# Nanobody variants against a Mu-like prophage FluMu N-terminal domain protein

The starting design was a 123-residue nanobody set against the strands of its target, a Mu-like prophage FluMu N-terminal domain-containing protein from Acetobacteraceae.

Target sequence: MDTPEGKENMENGKPDDAKTGTPPKPKPAAKVLGHVLTKGHSIKLHEGDTVITCAEPGFMRAGMKHPHMKVHPKGSLTEEQLKMLRAEPKISVIEIGG

Starting design: EVQVVESGGGLVQPGGSLRLSCAASGFTFSPSKVSVAWYRQAPGNQHERVAIILIVNIMVYPDSVKGRFTISRDNAKNTGYLQMNSLKSEDTAVYYCARSPNGNRVSDKDKYWGQGTQVTVSS

The predicted pose of the binder on its target:
Amino acid sequence: MDTPEGKENMENGKPDDAKTGTPPKPKPAAKVLGHVLTKGHSIKLHEGDTVITCAEPGFMRAGMKHPHMKVHPKGSLTEEQLKMLRAEPKISVIEIGG
Amino acid sequence: EVQVVESGGGLVQPGGSLRLSCAASGFTFSPSKVSVAWYRQAPGNQHERVAIILIVNIMVYPDSVKGRFTISRDNAKNTGYLQMNSLKSEDTAVYYCARSPNGNRVSDKDKYWGQGTQVTVSS
Repeated sequence: MDTPEGKENMENGKPDDAKTGTPPKPKPAAKVLGHVLTKGHSIKLHEGDTVITCAEPGFMRAGMKHPHMKVHPKGSLTEEQLKMLRAEPKISVIEIGG
Repeated sequence: EVQVVESGGGLVQPGGSLRLSCAASGFTFSPSKVSVAWYRQAPGNQHERVAIILIVNIMVYPDSVKGRFTISRDNAKNTGYLQMNSLKSEDTAVYYCARSPNGNRVSDKDKYWGQGTQVTVSS
């Protein structure tokens, strides 16, 4: 993505780099700390959190009941649980990453 | 031949509003599964993501713009939007739209970027 024009690094992102034929692409921050905004509330997200949504609140899968949306802290879900949840059409698995 | 094109930038007074648009064409993915993100870069500063809308319309904002910026999209038009209210001089930057076919991830390397649109907040 950033290779065709640049010889090397992100120095082309500086303000006076408009002379290249390709606009400099923003480099994403290494860590994300933001908020999911819901009706009247804001839920803080940390690096590595997973957001699980469920089309049918109360649905059981991977050994738990799922509300409409829940933020799961980093490390609180096993890889086996995540595999089961990703395969379920009623469930969406969203990775906050970092 | 994916194309991403931003529009709606300009000069605005402090306290004012702007609405940015991010039109895409040439995508073969369902618009509901593609994330739309807005990044900005001001002179002398590092890049900052100011909003992202993910699958099932999960929207994430950093503290710097929470409550002032609202991301949205119209999947029928394959267009994302950033409504920016209560603008401040520190919001002055080039704003870039990025789209990823992996709309279930905030951090994704498969991004398609627009050219950027300038937003200047000044009297």

In the binder's CDR2, Ile55, Val56, Ile58 and Val60 covered a largely nonpolar target surface including Val36, Leu45 and Ile94, while Tyr61 paired backbones with target His35. In CDR3, Asn104 and Val106 made backbone hydrogen bonds to target Glu95. The framework reached target Lys25, Pro26, Val32, His35 and Leu37.

All structures and binding effects here were computed, not measured, and may be mistaken. Each candidate was built from and compared with the incumbent, the best design up to that point.

## 1. Tyr61Asn

Binder Tyr61 rested against target Leu37 beside its backbone bond to His35. With asparagine there, predicted affinity was lower. The backbone bond survived, and a shifted pose gave binder Arg105 a salt bridge to target Glu95, but the Leu37 contact vanished. A small amide was probably a poor replacement for a ring covering leucine.

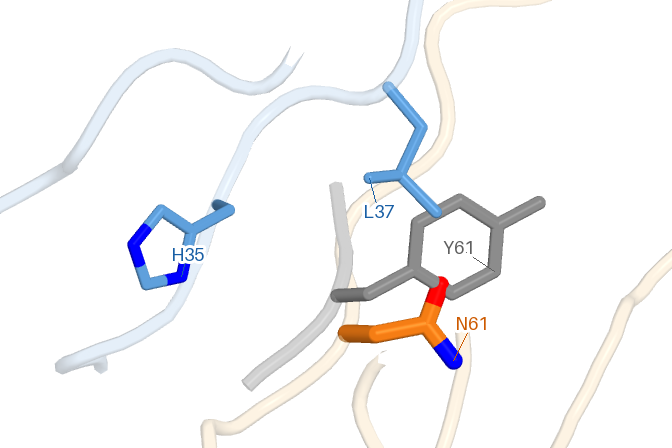
Tyr61Asn, with the old side chain in gray, the new one in orange, and target His35 and Leu37 in blue. Here and below, any dashes link polar atoms that lie close in one sampled model; the text follows the consensus of the predictions, so the two can differ.

## 2. Val60Thr

Val60 in CDR2 sat against target Gly34 and Leu45. Threonine ranked worse. It only grazed Leu45, and the binder moved, gaining a hydrogen bond to target Val93 but losing contact with Thr53. Threonine is shaped like valine, so the likely cost was a hydroxyl in a nonpolar spot.

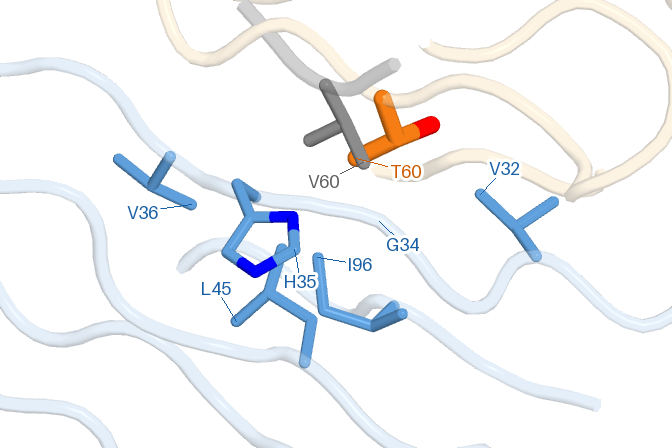
Val60Thr among target Gly34, His35, Val36 and Leu45.

## 3. Val34Ser + Val106Leu

Binder Val34, in CDR1, had no lasting target contact; Val106 touched target Ile96 and bonded to the Glu95 backbone. The pair came out ahead in the prediction and became the incumbent.

In an adjusted pose, Leu106 kept both interactions and also reached target Leu33, while Ser34 still had no steady partner. The longer hydrophobic side chain was a plausible cause, though neither substitution was tested alone.

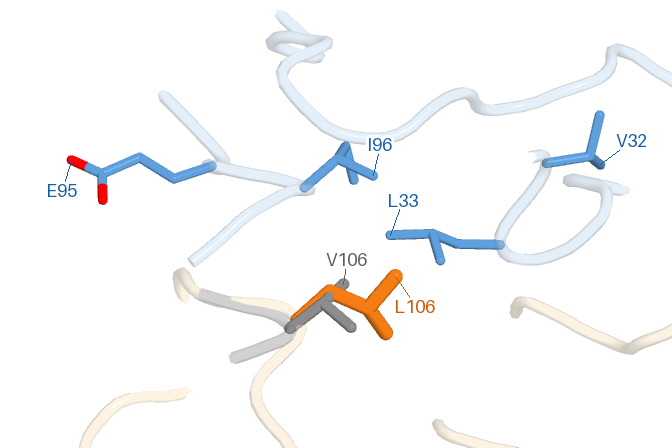
Val106Leu beside target Leu33, Glu95 and Ile96.

## 4. Met59Phe + Val60Ile

In CDR2, Met59 skimmed target His35, Val36 and Leu37, while Val60 met Gly34 and Leu45. This candidate was predicted to bind far more weakly. Phe59 gained a backbone bond to Leu37 and Ile60 kept valine's partners, but the pose moved, separating binder Ile58 from target Thr53. Extra bulk at either position may have disturbed the fit.

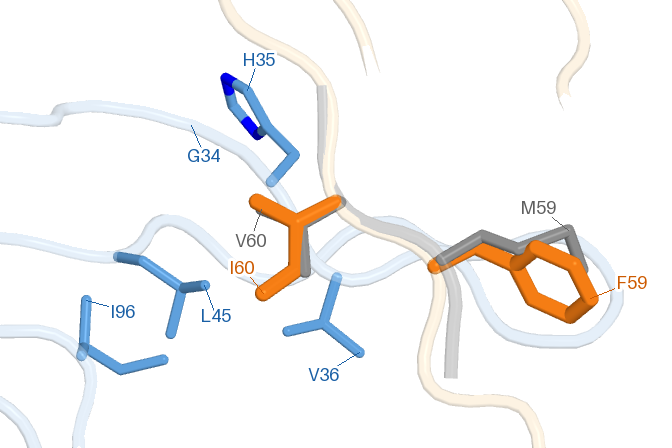
Met59Phe + Val60Ile near target Gly34, His35 and Leu45, with the old binder overlaid on the new pose.

## 5. Ile58His

Binder Ile58 lay on target Val36, Thr53 and Ile94. Histidine was computed to be strongly unfavorable, and the complex could not be modelled reliably. A rigid, polar ring presumably suited this mostly aliphatic patch poorly.

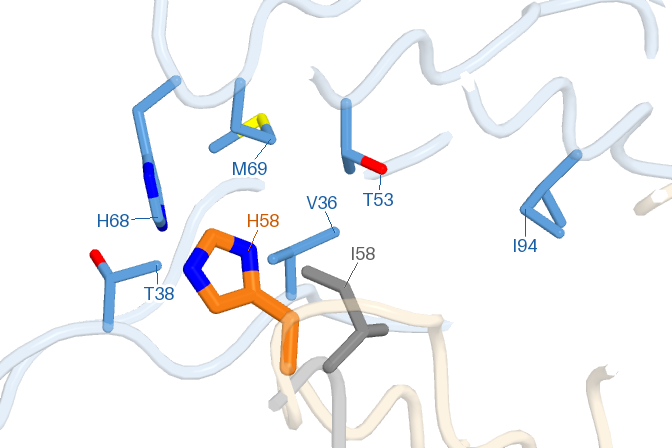
Ile58His with target Val36, Thr53, Met69 and Ile94.

## 6. Leu106Arg

Leu106 in CDR3 contacted target Leu33 and Ile96 and paired backbones with Glu95. Arginine ranked far worse. It preserved those interactions and added a hydrogen bond to target Gly98, but the binder shifted and lost packing against target Thr53 and His35. Placing a charge beside hydrophobic side chains may have cost more than the new bond returned.

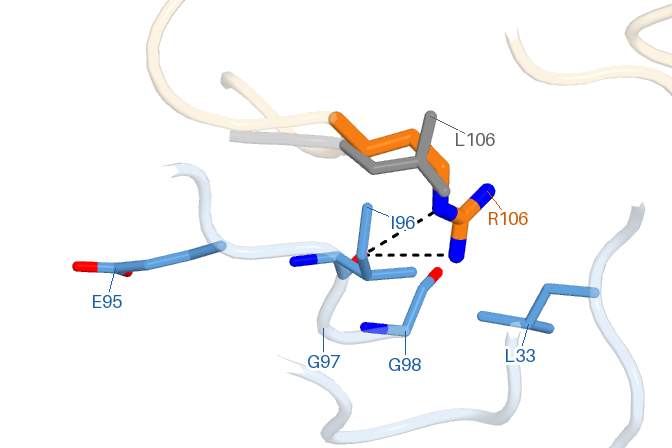
Leu106Arg alongside target Leu33, Glu95, Ile96 and Gly98.

## 7. Ile58Glu + Asn104Asp + Arg105Ser

Binder Ile58 covered the patch around target Val36 and Ile94. In CDR3, Asn104 bonded to the backbone of target Glu95, which Arg105 only brushed. Predicted affinity was much lower, and no dependable pose emerged. Burying a carboxylate at position 58 and making CDR3 more negative near Glu95 were both possible penalties, but their effects could not be separated.

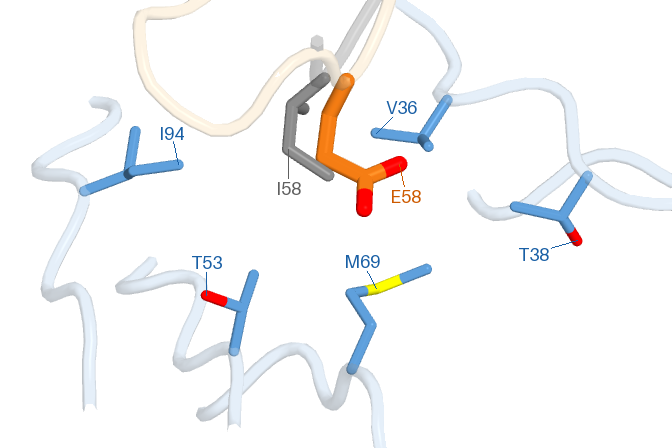
Ile58Glu overlaid on the earlier design's pose, near target Val36, Thr53 and Ile94.

## 8. Tyr61His + Asn104Met

Binder Tyr61 and Asn104 made backbone bonds to target His35 and Glu95 respectively, and the tyrosine also covered Leu37. The candidate fell far behind in the prediction. Its placement was too uncertain to read contacts from. Poorer coverage of Leu37 would agree with candidate 1, although methionine could also have contributed.

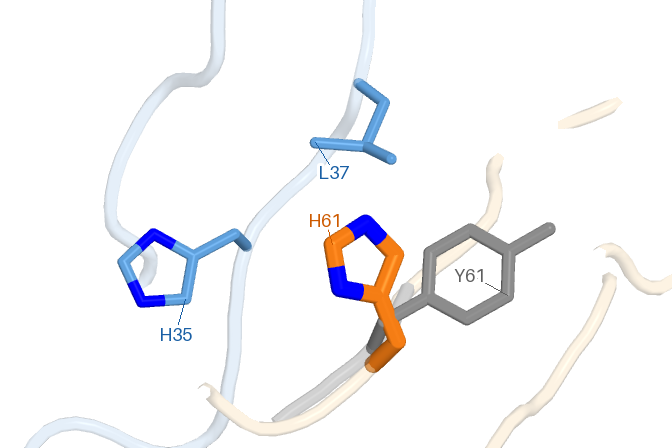
Tyr61His superimposed on the earlier design's pose, beside target His35 and Leu37.

## 9. Ile58Met

Ile58 in CDR2 still touched target Val36, Thr53 and Ile94. The methionine variant was predicted to bind more tightly and took over as incumbent. Met58 kept Val36 and Ile94 but exchanged Thr53 for target Val51. Its flexible chain, free of isoleucine's branch near the backbone, probably reached a more hydrophobic part of the patch.

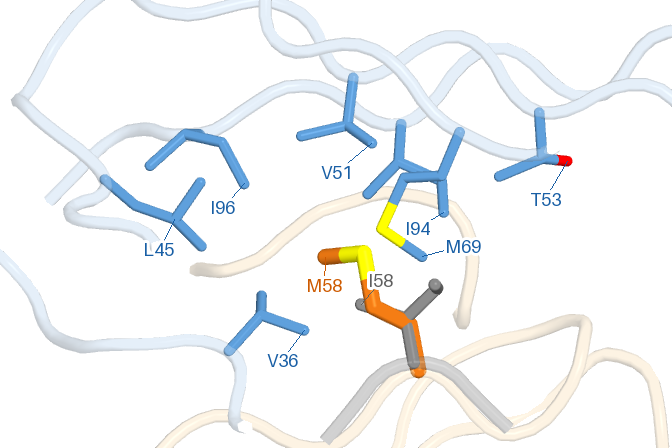
Ile58Met amid target Val36, Val51, Thr53 and Ile94.

## 10. Ser107His

Binder Ser107 made only glancing contact with Gly97 and Gly98 at the target's C terminus. Histidine ranked worse. It added a faint touch on target Ile96, while the pose changed and framework Lys66 lost a hydrogen bond to target Ser42. The ring seemingly offered too little packing to repay that movement.

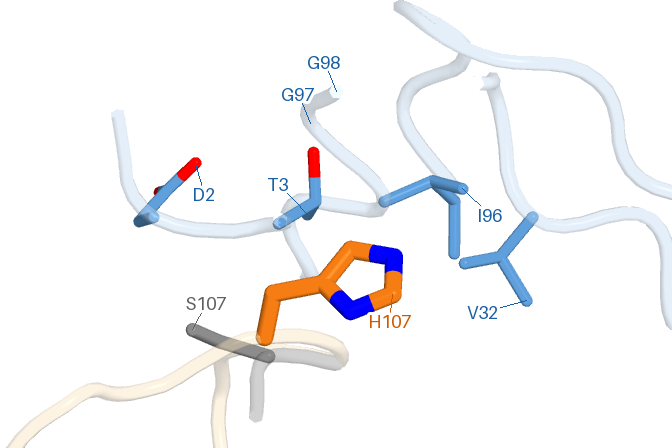
Ser107His near target Ile96, Gly97 and Gly98, with the old binder overlaid on the new pose.

## 11. Asn104Tyr + Leu106Tyr

Both CDR3 residues bonded to the backbone of target Glu95; Leu106 also bonded to Gly97 and leaned on Ile96. The double substitution was computed to be highly unfavorable. The Glu95 bonds and Ile96 contact remained, and Tyr106 touched and hydrogen-bonded to target Leu33, but the Gly97 bond was gone. The rings may have been too bulky, though the contacts did not explain so large a drop.

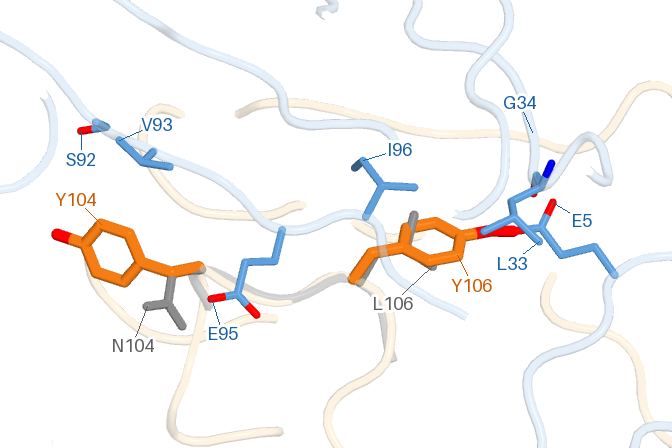
Asn104Tyr + Leu106Tyr by target Leu33, Glu95 and Ile96, with the old binder superimposed on the new pose.

## 12. Val60Asn + Tyr61Gln + Leu106Tyr

Binder Val60, Tyr61 and Leu106 covered target Leu45, Leu37 and Ile96 respectively. The candidate ranked far below the incumbent and yielded no trustworthy pose. Polar amides probably stripped CDR2 of useful nonpolar surface, in line with candidates 1 and 2, but no single substitution could be blamed.

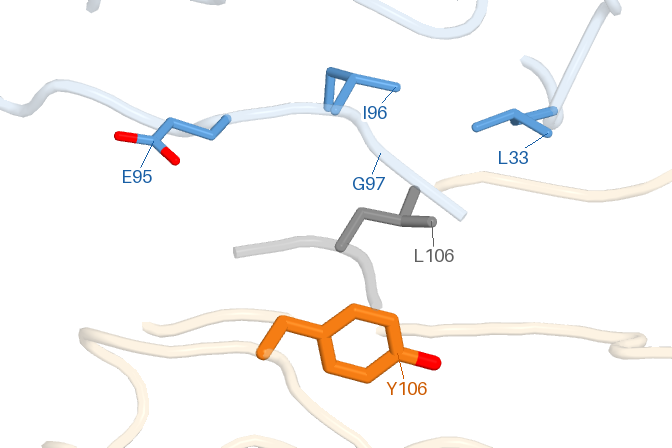
Leu106Tyr placed on the earlier design's pose, with target Leu33, Glu95, Ile96 and Gly97.

## 13. Ser32Asn + Met58Leu + Leu106Ile

Binder Ser32, in CDR1, had no consistent partner. Met58 contacted target Val36, Val51 and Ile94, and Leu106 engaged target Glu95, Ile96 and Gly97. Together the substitutions lowered predicted affinity.

Asn32 remained unengaged, and Leu58 kept methionine's partners. Ile106 lost the Gly97 backbone bond, although binder Ser107 gained a bond to target Gly98. Branching near the backbone at position 106 may have hurt, but it was not isolated.

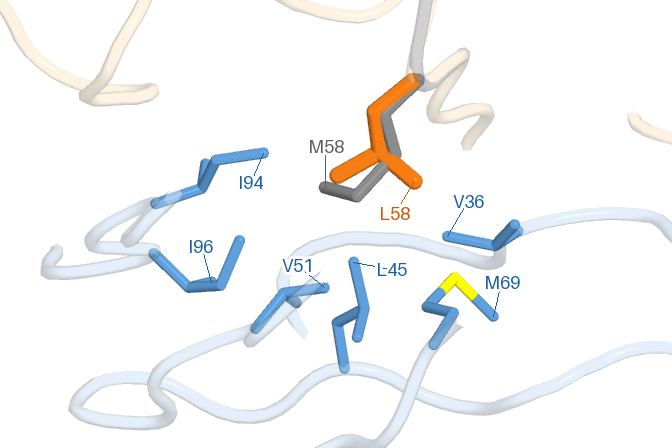
Met58Leu facing target Val36, Val51 and Ile94.

## 14. Val56Ala + Met58Leu + Asn104Gly

Binder Val56 touched target Thr53, Met58 occupied the patch around target Val51, and Asn104 paired backbones with target Glu95. This combination ranked better and was carried forward as the incumbent.

Each new residue kept its predecessor's contacts. Binder Ile55 additionally reached target Ser92, and binder Arg105 bonded to the backbone of target Gly97. Smaller residues at 56 and 104 may have let their neighbors settle closer. Leu58 had now appeared in both a gain and a loss, leaving its own effect unresolved.

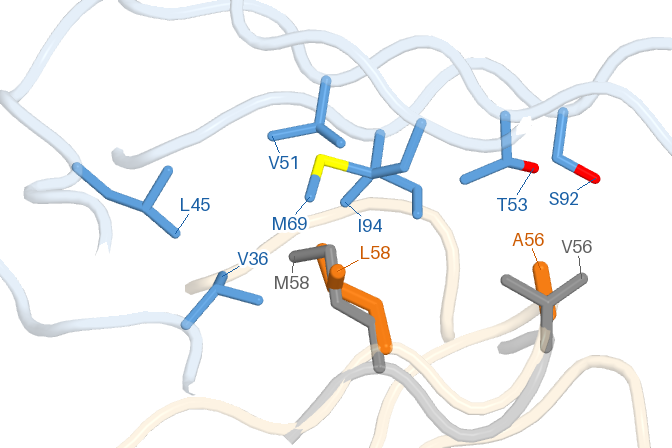
Val56Ala + Met58Leu with target Val36, Val51, Thr53, Ser92 and Ile94.

## 15. Val60Ala + Tyr61Val

Binder Val60 fitted against target Gly34, His35 and Leu45, while Tyr61 engaged His35 and Leu37. Much weaker binding was predicted for this pair. Val61 retained tyrosine's partners, but Ala60 hardly reached the target. The pose shifted, costing CDR3 its contact with target Leu33 and the bond from binder Arg105 to target Gly97. The smaller side chains likely left the interface underfilled.

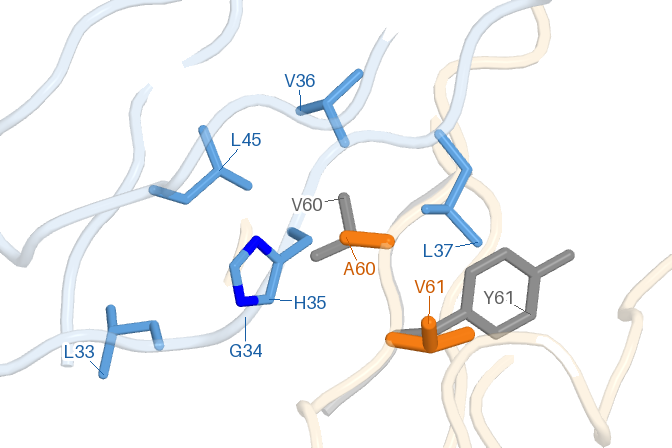
Val60Ala + Tyr61Val opposite target Gly34, His35, Leu37 and Leu45.

## 16. Met59Arg

Met59 in CDR2 lightly touched target His35, Val36 and Leu37. Predicted affinity was essentially unchanged with arginine, and the incumbent stayed. Arg59 merely skirted His35 and Val36, suggesting that the side chain faced solvent, where a charge costs little.

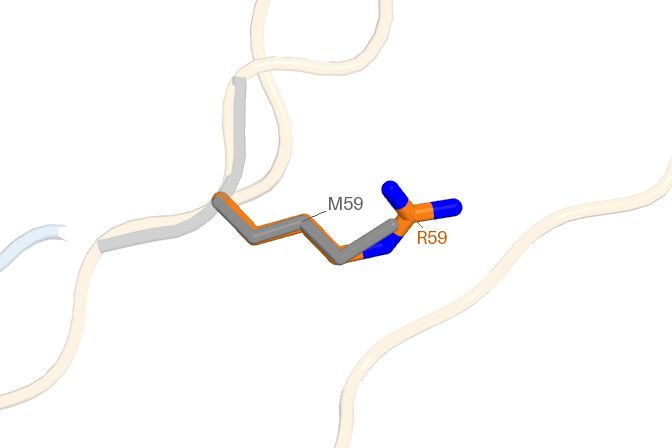
Met59Arg, with no target residue near enough to be drawn.

## The final design

Candidate 14 was the best overall and ranked far above the start in the prediction. It carried Val34Ser + Val56Ala + Ile58Leu + Asn104Gly + Val106Leu, and its interface was modelled with confidence.

Final sequence: EVQVVESGGGLVQPGGSLRLSCAASGFTFSPSKSSVAWYRQAPGNQHERVAIILIANLMVYPDSVKGRFTISRDNAKNTGYLQMNSLKSEDTAVYYCARSPNGGRLSDKDKYWGQGTQVTVSS

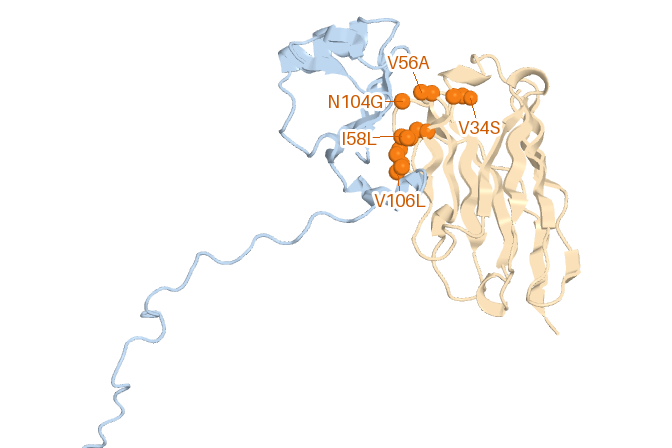
The final complex, with the target in pale blue, the binder in pale orange and side chains that differ from the start as orange spheres.

## What this target wants from a binder

The predictions favored backbone pairing with target His35 and Glu95, flanked by well-sized hydrophobic side chains. In CDR2, that meant methionine or leucine at 58 against target Val36, Val51 and Ile94, valine at 60 against Gly34 and Leu45, and tyrosine at 61 over Leu37. In CDR3, they favored leucine at 106 against target Leu33 and Ile96.

The best design also had small residues at binder positions 56 and 104, although these were only tested in combination. Its Arg105 formed a salt bridge with target Glu95, and framework Asp63 and Lys66 supported the contact around target His35. Binder position 59 tolerated a positive charge.

The predictions argued against polar residues at binder positions 58 and 60, smaller residues at 61 and arginine at 106. Combinations that resized position 60 or put tyrosine at 106 also fared poorly. An added hydrogen bond or salt bridge did not rescue candidates that gave up nonpolar fit.